Side-chain variants of a nanobody against a DUF4258 protein

A helical tryptophan, with an aspartate one turn away, marks the site addressed here on a DUF4258 domain-containing protein from Methanomicrobia. Nearby lie a hydrophobic stretch of strand and several lysines. Every statement about binding comes from a prediction of the interface, so structures and outcomes alike are computed rather than measured.

Target sequence: MDYDKIKKLTKEKKILITDHAWEAIDKREISTKEVISVILNGEIIEEYKEDKPCPSSLILGFVGSRSIHVLVALCKEHIRIITTYEPDAAKWVDYRFRKKEGK

Starting nanobody sequence: QVQLVESGGGVVQPGRSLRLSCAASGFDDNVIYEGWYRQAPGKQRELVASIYLPDGTINYADSVKGRFTISRDNSKNTMYLQMNSLKPEDTAVYYCAKDQLTEEYVIKRYWGQGTQVTVSS

Structure prediction before any mutation:
Amino acid sequence: MDYDKIKKLTKEKKILITDHAWEAIDKREISTKEVISVILNGEIIEEYKEDKPCPSSLILGFVGSRSIHVLVALCKEHIRIITTYEPDAAKWVDYRFRKKEGK
Amino acid sequence: QVQLVESGGGVVQPGRSLRLSCAASGFDDNVIYEGWYRQAPGKQRELVASIYLPDGTINYADSVKGRFTISRDNSKNTMYLQMNSLKPEDTAVYYCAKDQLTEEYVIKRYWGQGTQVTVSS
């Protein structure tokens, strides 16, 4: 996944927030400003190359004391913000590695 | 300051047409998304049609493809929904929405008040 292209499209304001992402933003009280900050300043921690309609990446970032995940799809000429949440320590180690059952 | 006003709703017979308008005021150049949504009684609001403004890509719900057309008139700051071959299942309150970047990477979604469309014999 080309993170430089994700950042470029974000800076060019070529952004679509999906209806699901709007629900997540409202429900979890994560602002659009925080979401964009994570995209521009974070790190890709997982990639989902077979996601439809476009390949997606999970981005980890920190805004103040908050750890935030943003799922972003990279389409040809825009990005789609798919969802966002604060990572759950029950599912994630150090905010970035998935916990495996039985390990 | 920012306003979206829908018009054009009404009561019509099945098979007829209606054209909805969404007049916008107070928006600047940073609108990135426009859409029509509808909500029937007892149901969740659903997407009907949308335009991603930077590249003009249009999306329709499967239930309206081939019957409904979204369009805009930039000179009037107005978005339209042409609804042909109306069915009773299209009965709902129709809302327009716009997503705007209002300052450094703050994105807000605005909604209109809604206009009632009723399709019955």

In the starting model, the binder's CDR3 surrounds target Trp22, its CDR2 lies against the strand, and its framework Tyr37 hydrogen-bonds to target Asp19. Each variant is built on and compared with the reference, the best design so far.

The first variant is V106L/I107T. Binder Val106 rests on target Lys33, while binder Ile107 contacts target Ile17, Trp22 and Thr32. The predicted interaction loses much strength against the reference. No reliable pose emerges, and the effects of the two mutations cannot be separated here.

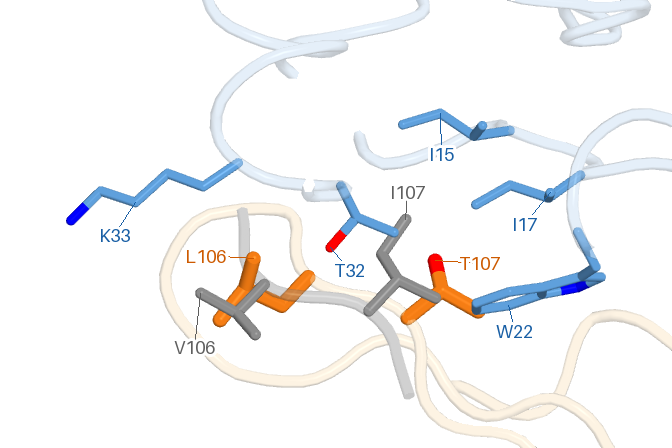
V106L/I107T near target Ile17, Trp22, Thr32 and Lys33, with old side chains gray, new ones orange and target residues blue. In every panel, a dashed line is a polar contact in that particular model; a bond that most other predictions lack is treated as absent in the text.

Y105W replaces a CDR3 tyrosine that touches target Lys11 and Ile36 and hydrogen-bonds to the Lys11 backbone. Relative to the reference, it makes the modelled interaction neither stronger nor weaker, and tyrosine stays. The indole also reaches target Thr10, Lys13 and Leu40, and its backbone bonds to Thr32 and Lys33. These gains may only offset the lost Lys11 bond and the cost of fitting a larger ring.

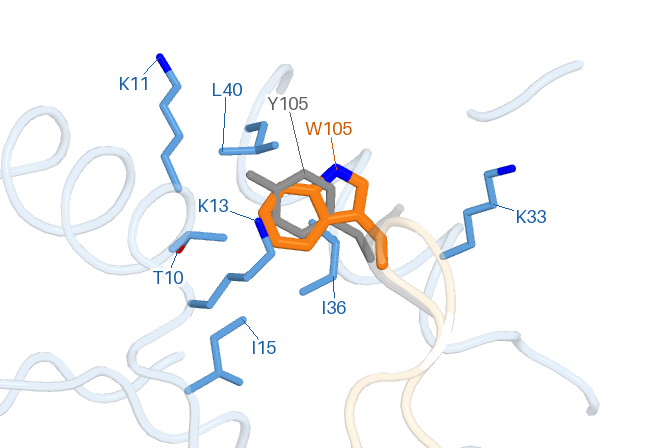
Y105W among target Thr10, Lys11, Lys13, Ile36 and Leu40.

Y52F removes the hydroxyl from a CDR2 tyrosine that lies on target Lys14, Ile15, Leu16 and His78 and hydrogen-bonds to the Ile15 backbone. This variant is a stronger predicted binder and becomes the reference. Phenylalanine keeps the packing without the bond. Binder Pro54 now meets target Lys14, and binder Tyr105 gains target Leu40 while losing its bond to Lys11. A ring freed from positioning a hydroxyl may settle better on this largely nonpolar patch.

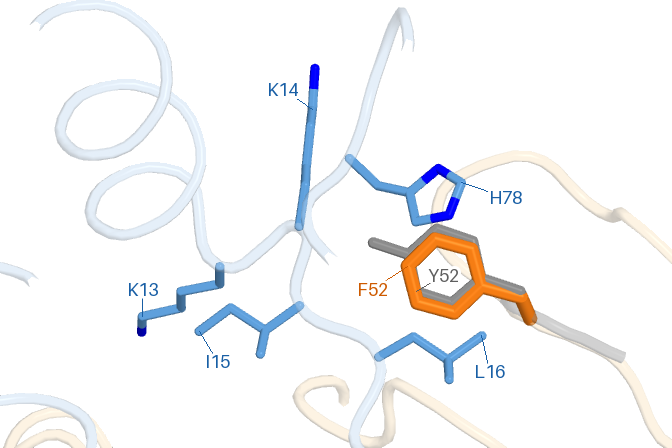
Y52F against target Lys14, Ile15, Leu16 and His78.

D55V/T57S alters CDR2, where Asp55 only grazes target His78 and binder Thr57 has no lasting contact. The likely effect is that binding gets stronger, and both mutations are carried forward. The valine packs against target Glu77, while the serine remains unengaged. Removing a negative charge near that glutamate plausibly helps, although neither mutation is tested alone.

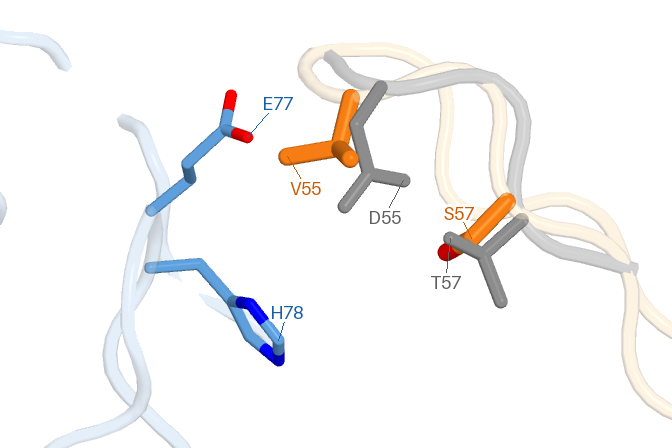
D55V/T57S with target Glu77 and His78.

D99F replaces a CDR3 aspartate that both touches and hydrogen-bonds to target Trp22. The computed interaction loses strength against the reference. Phenylalanine still touches the indole but cannot accept its hydrogen bond, and binder Tyr37 parts from target Asp19. These losses seem to outweigh gains elsewhere, including a salt bridge from binder Glu103 to target Lys13.

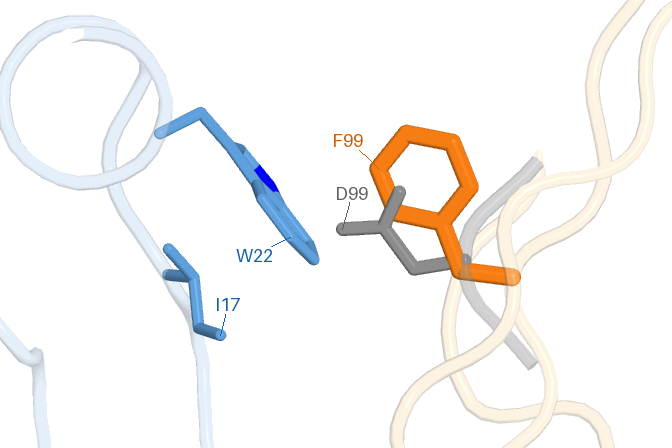
D99F beside target Ile17 and Trp22.

R109Y changes the CDR3 arginine that forms a salt bridge with target Asp19 and lies against Trp22. Relative to the reference, it makes the predicted interaction far weaker. The variant cannot be placed with confidence. Tyrosine could in principle pack on an indole, so the missing positive charge may be part of the cause.

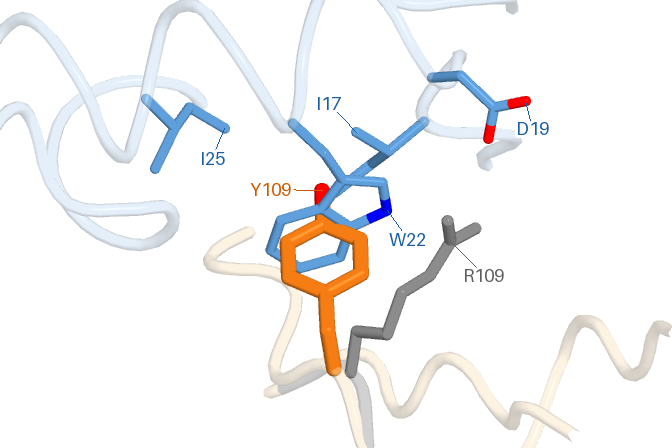
R109Y, overlaid on the reference pose, near target Asp19 and Trp22.

Y105H puts histidine where the binder's tyrosine contacts target Lys11, Ile36 and Leu40. This variant is a much weaker predicted binder than the reference. The pose shifts, taking the histidine to target Tyr48, Leu58, Leu71 and Tyr85, and binder Pro54 leaves target Lys14. A smaller, more polar ring probably anchors poorly in a patch that accepts tyrosine or tryptophan.

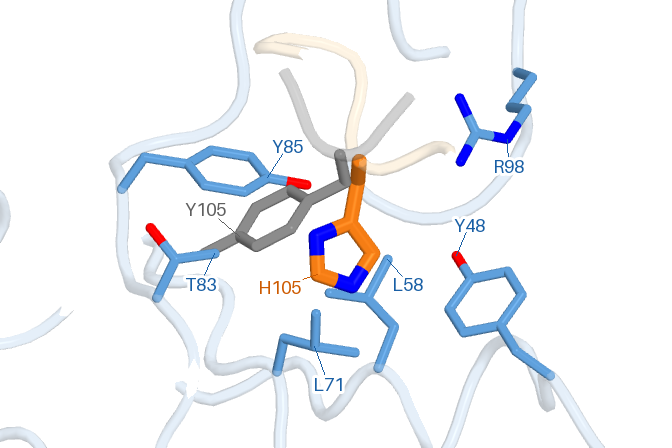
Y105H, with the reference overlaid on the variant's pose, near target Tyr48, Leu58, Leu71 and Tyr85.

F52M/R109K changes both the binder's ring on target Lys14, Ile15, Leu16 and His78 and its arginine on target Asp19 and Trp22. Binding is expected to get much weaker. No dependable pose results, even though methionine stays hydrophobic and lysine stays positive. Shape may therefore matter at one or both positions.

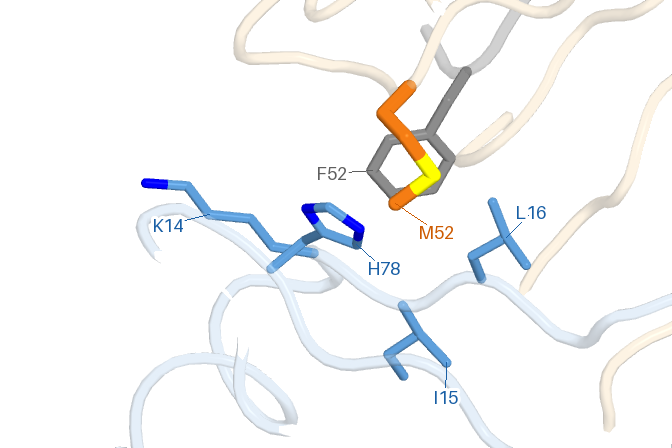
The F52M mutation of F52M/R109K, with target Lys14, Ile15, Leu16 and His78.

F52M/R109F pairs the same methionine with phenylalanine in place of the arginine on target Asp19 and Trp22. The modelled interaction loses a great deal of strength against the reference. The placement is again uncertain. Phenylalanine cannot form the salt bridge, but its share of the loss is unknown.

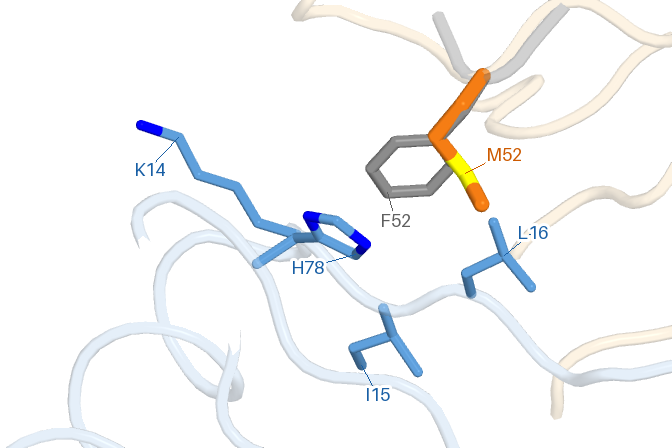
The F52M mutation of F52M/R109F, overlaid on the reference pose, with target Lys14, Ile15, Leu16 and His78.

I32L alters a CDR1 residue that only brushes target Lys13 and Ile15. Relative to the reference, it makes the predicted interaction stronger, and it is kept. Leucine is just as peripheral, but binder Tyr105 gains packing on target Lys13 and backbone hydrogen bonds to target Thr32 and Lys33. The benefit appears indirect, perhaps arising from how CDR1 supports CDR3.

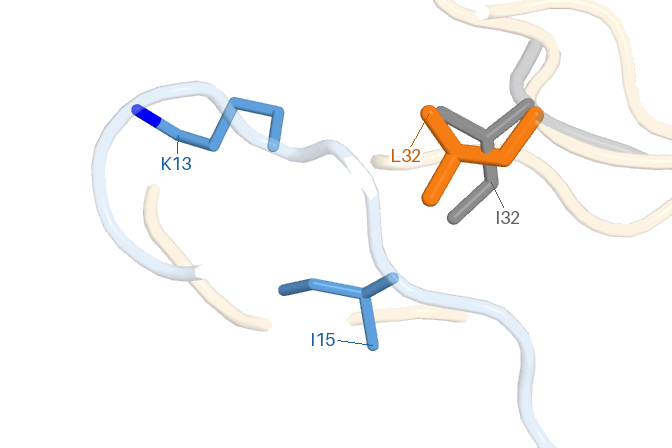
I32L near target Lys13 and Ile15.

F52V shortens the binder side chain that spans target Lys14, Ile15, Leu16 and His78. The variant is computed to be a far weaker binder than the reference. Valine reaches only Leu16 and His78, and binder Tyr105 loses target Lys13. Hydrophobicity without the reach of a ring seems insufficient here.

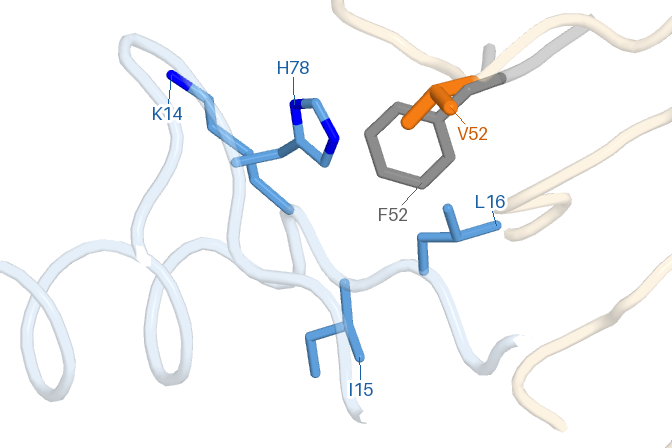
F52V against target Lys14, Ile15, Leu16 and His78.

I107T, now alone, replaces the isoleucine that packs against target Ile17, Trp22 and Thr32 and bonds through its backbone to Thr32. The predicted effect is that binding gets much weaker. Threonine retains only Ile17, and binder Tyr105 loses its backbone bond to target Lys33. A small polar side chain probably underfills this hydrophobic space, which could also account for the V106L/I107T result.

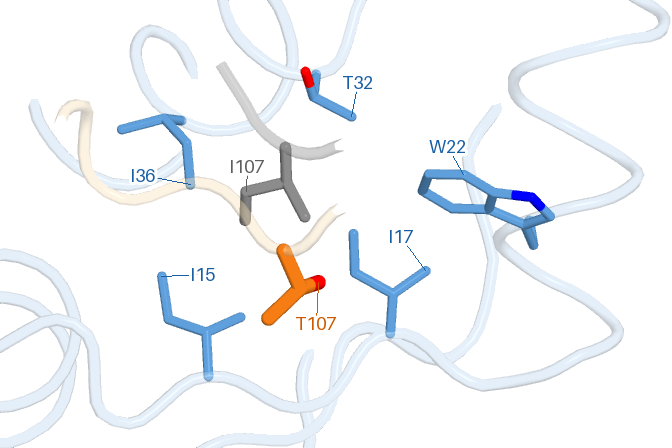
I107T among target Ile15, Ile17, Trp22, Thr32 and Ile36.

P54L/Y105P replaces the binder's proline on target Lys14 and its tyrosine, which now contacts target Thr10, Lys13, Ile36 and Leu40. The predicted interaction loses much of the reference's strength. The leucine touches target Lys13, and the new proline meets only target Lys33 and Ile36, without the backbone hydrogen bonds. Proline lacks both an aromatic ring and an amide hydrogen, which may contribute, but either mutation could be responsible.

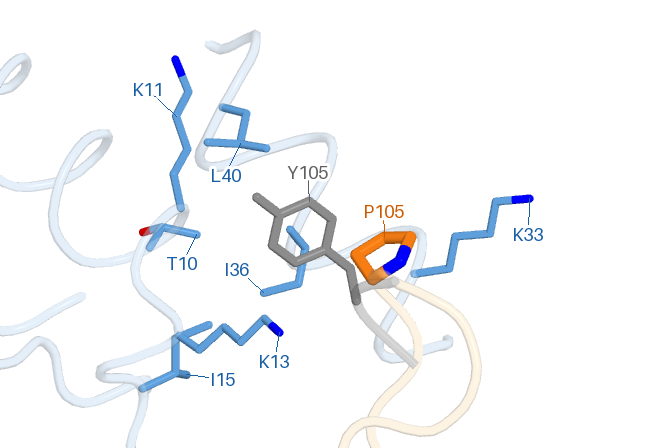
Y105P among target Thr10, Lys13, Lys33, Ile36 and Leu40.

Y33N/F52Y changes a CDR1 tyrosine that skims target Leu16 and Asp19, and restores the hydroxyl to the ring on target Lys14, Ile15, Leu16 and His78. Relative to the reference, the pair makes the modelled interaction far weaker. The asparagine touches Leu16, and the restored tyrosine bonds to the Ile15 backbone but leaves Lys14. Binder Pro54 and Val55 also lose their contacts. This fits the earlier preference for phenylalanine, though Y33N may add to the loss.

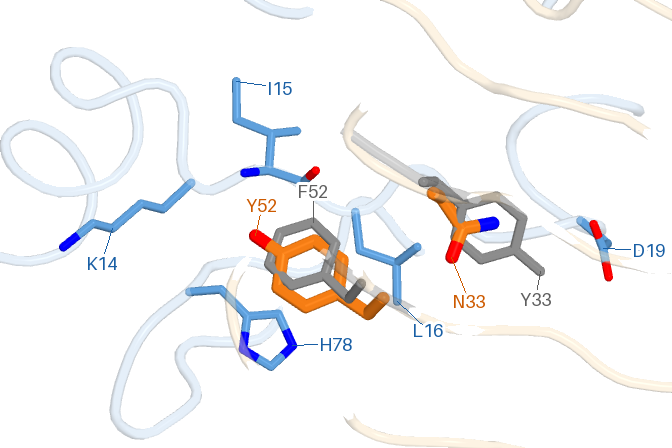
Y33N/F52Y with target Lys14, Ile15, Leu16, Asp19 and His78.

R109K by itself exchanges the arginine on target Asp19 and Trp22 for another cation. This variant is a far weaker predicted binder than the reference. It has no trustworthy pose, suggesting that charge alone is not enough. Arginine's flat guanidinium can pair with a carboxylate while lying against an indole, a combination that neither lysine nor an aromatic ring reproduces.

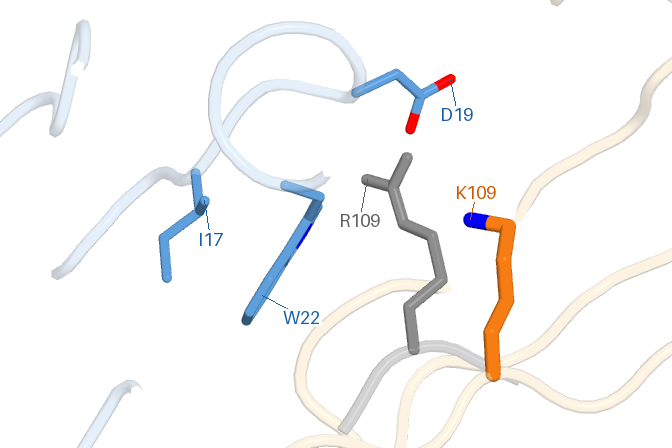
R109K near target Ile17, Asp19 and Trp22.

P54Y introduces an aromatic ring where the CDR2 proline rests on target Lys14. The expected effect is that binding gets much weaker. The tyrosine contacts target Lys13 instead, and binder Tyr105 loses that lysine, although binder Tyr33 gains target Leu16. Proline may hold the loop in a shape that a larger, less constrained residue disturbs.

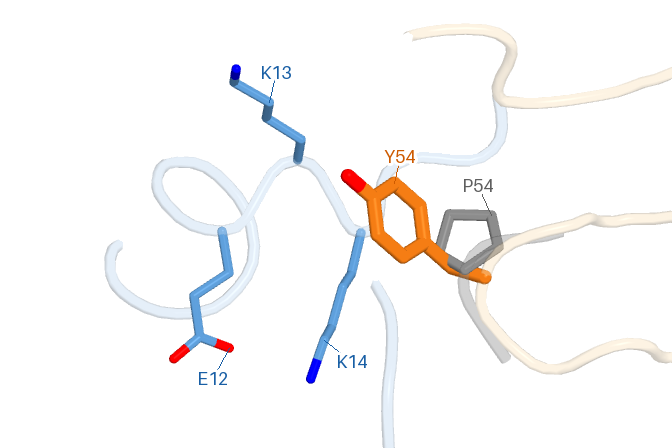
P54Y beside target Glu12, Lys13 and Lys14.

P54L alone replaces the same proline on target Lys14 with an aliphatic side chain. The computed interaction loses much strength against the reference. Leucine also moves to target Lys13, while binder Tyr105 loses both that contact and its backbone bond to target Thr32. The resemblance to P54Y points to a need for proline's compactness or rigidity, and it leaves the separate cost of Y105P unknown.

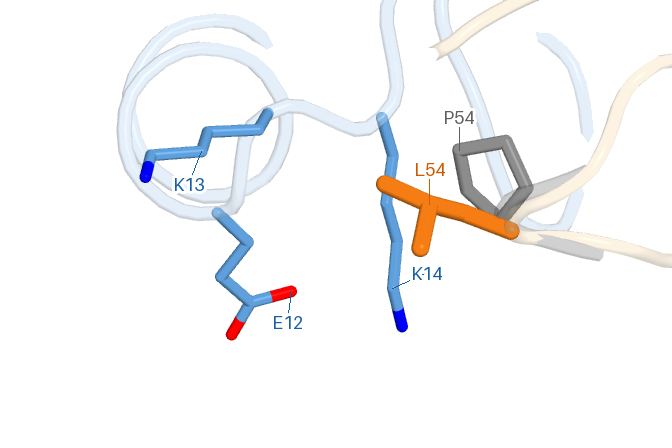
P54L beside target Glu12, Lys13 and Lys14.

The best design overall is I32L/Y52F/D55V/T57S. It is predicted to bind far more strongly than the start, and its interface is modelled with confidence.

Final sequence: QVQLVESGGGVVQPGRSLRLSCAASGFDDNVLYEGWYRQAPGKQRELVASIFLPVGSINYADSVKGRFTISRDNSKNTMYLQMNSLKPEDTAVYYCAKDQLTEEYVIKRYWGQGTQVTVSS

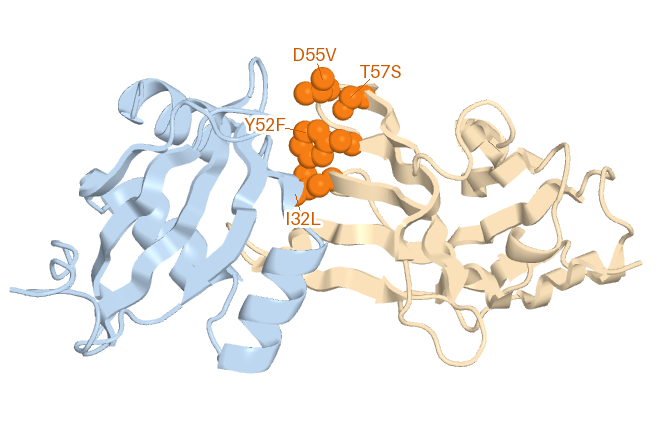
The final complex, with the target pale blue, the binder pale orange and side chains that differ from the start as orange spheres.

The predictions favor a binder that meets target Asp19 and Trp22 with specific polar partners: arginine at binder position 109 and a hydrogen-bond acceptor such as aspartate at 99, accompanied by Tyr37, which is never varied. The neighboring nonpolar surface favors isoleucine at binder position 107, a large aromatic residue at 105 (tyrosine or tryptophan) and phenylalanine at 52. Around these anchors, the models prefer proline at 54, leucine at 32, and valine at 55 together with serine at 57.

The predictions disfavor smaller or more polar side chains at binder positions 52, 105 and 107, bulky replacements for Pro54, and giving up the hydrogen bond at 99 for a ring. They also argue against replacing binder Arg109, even with lysine.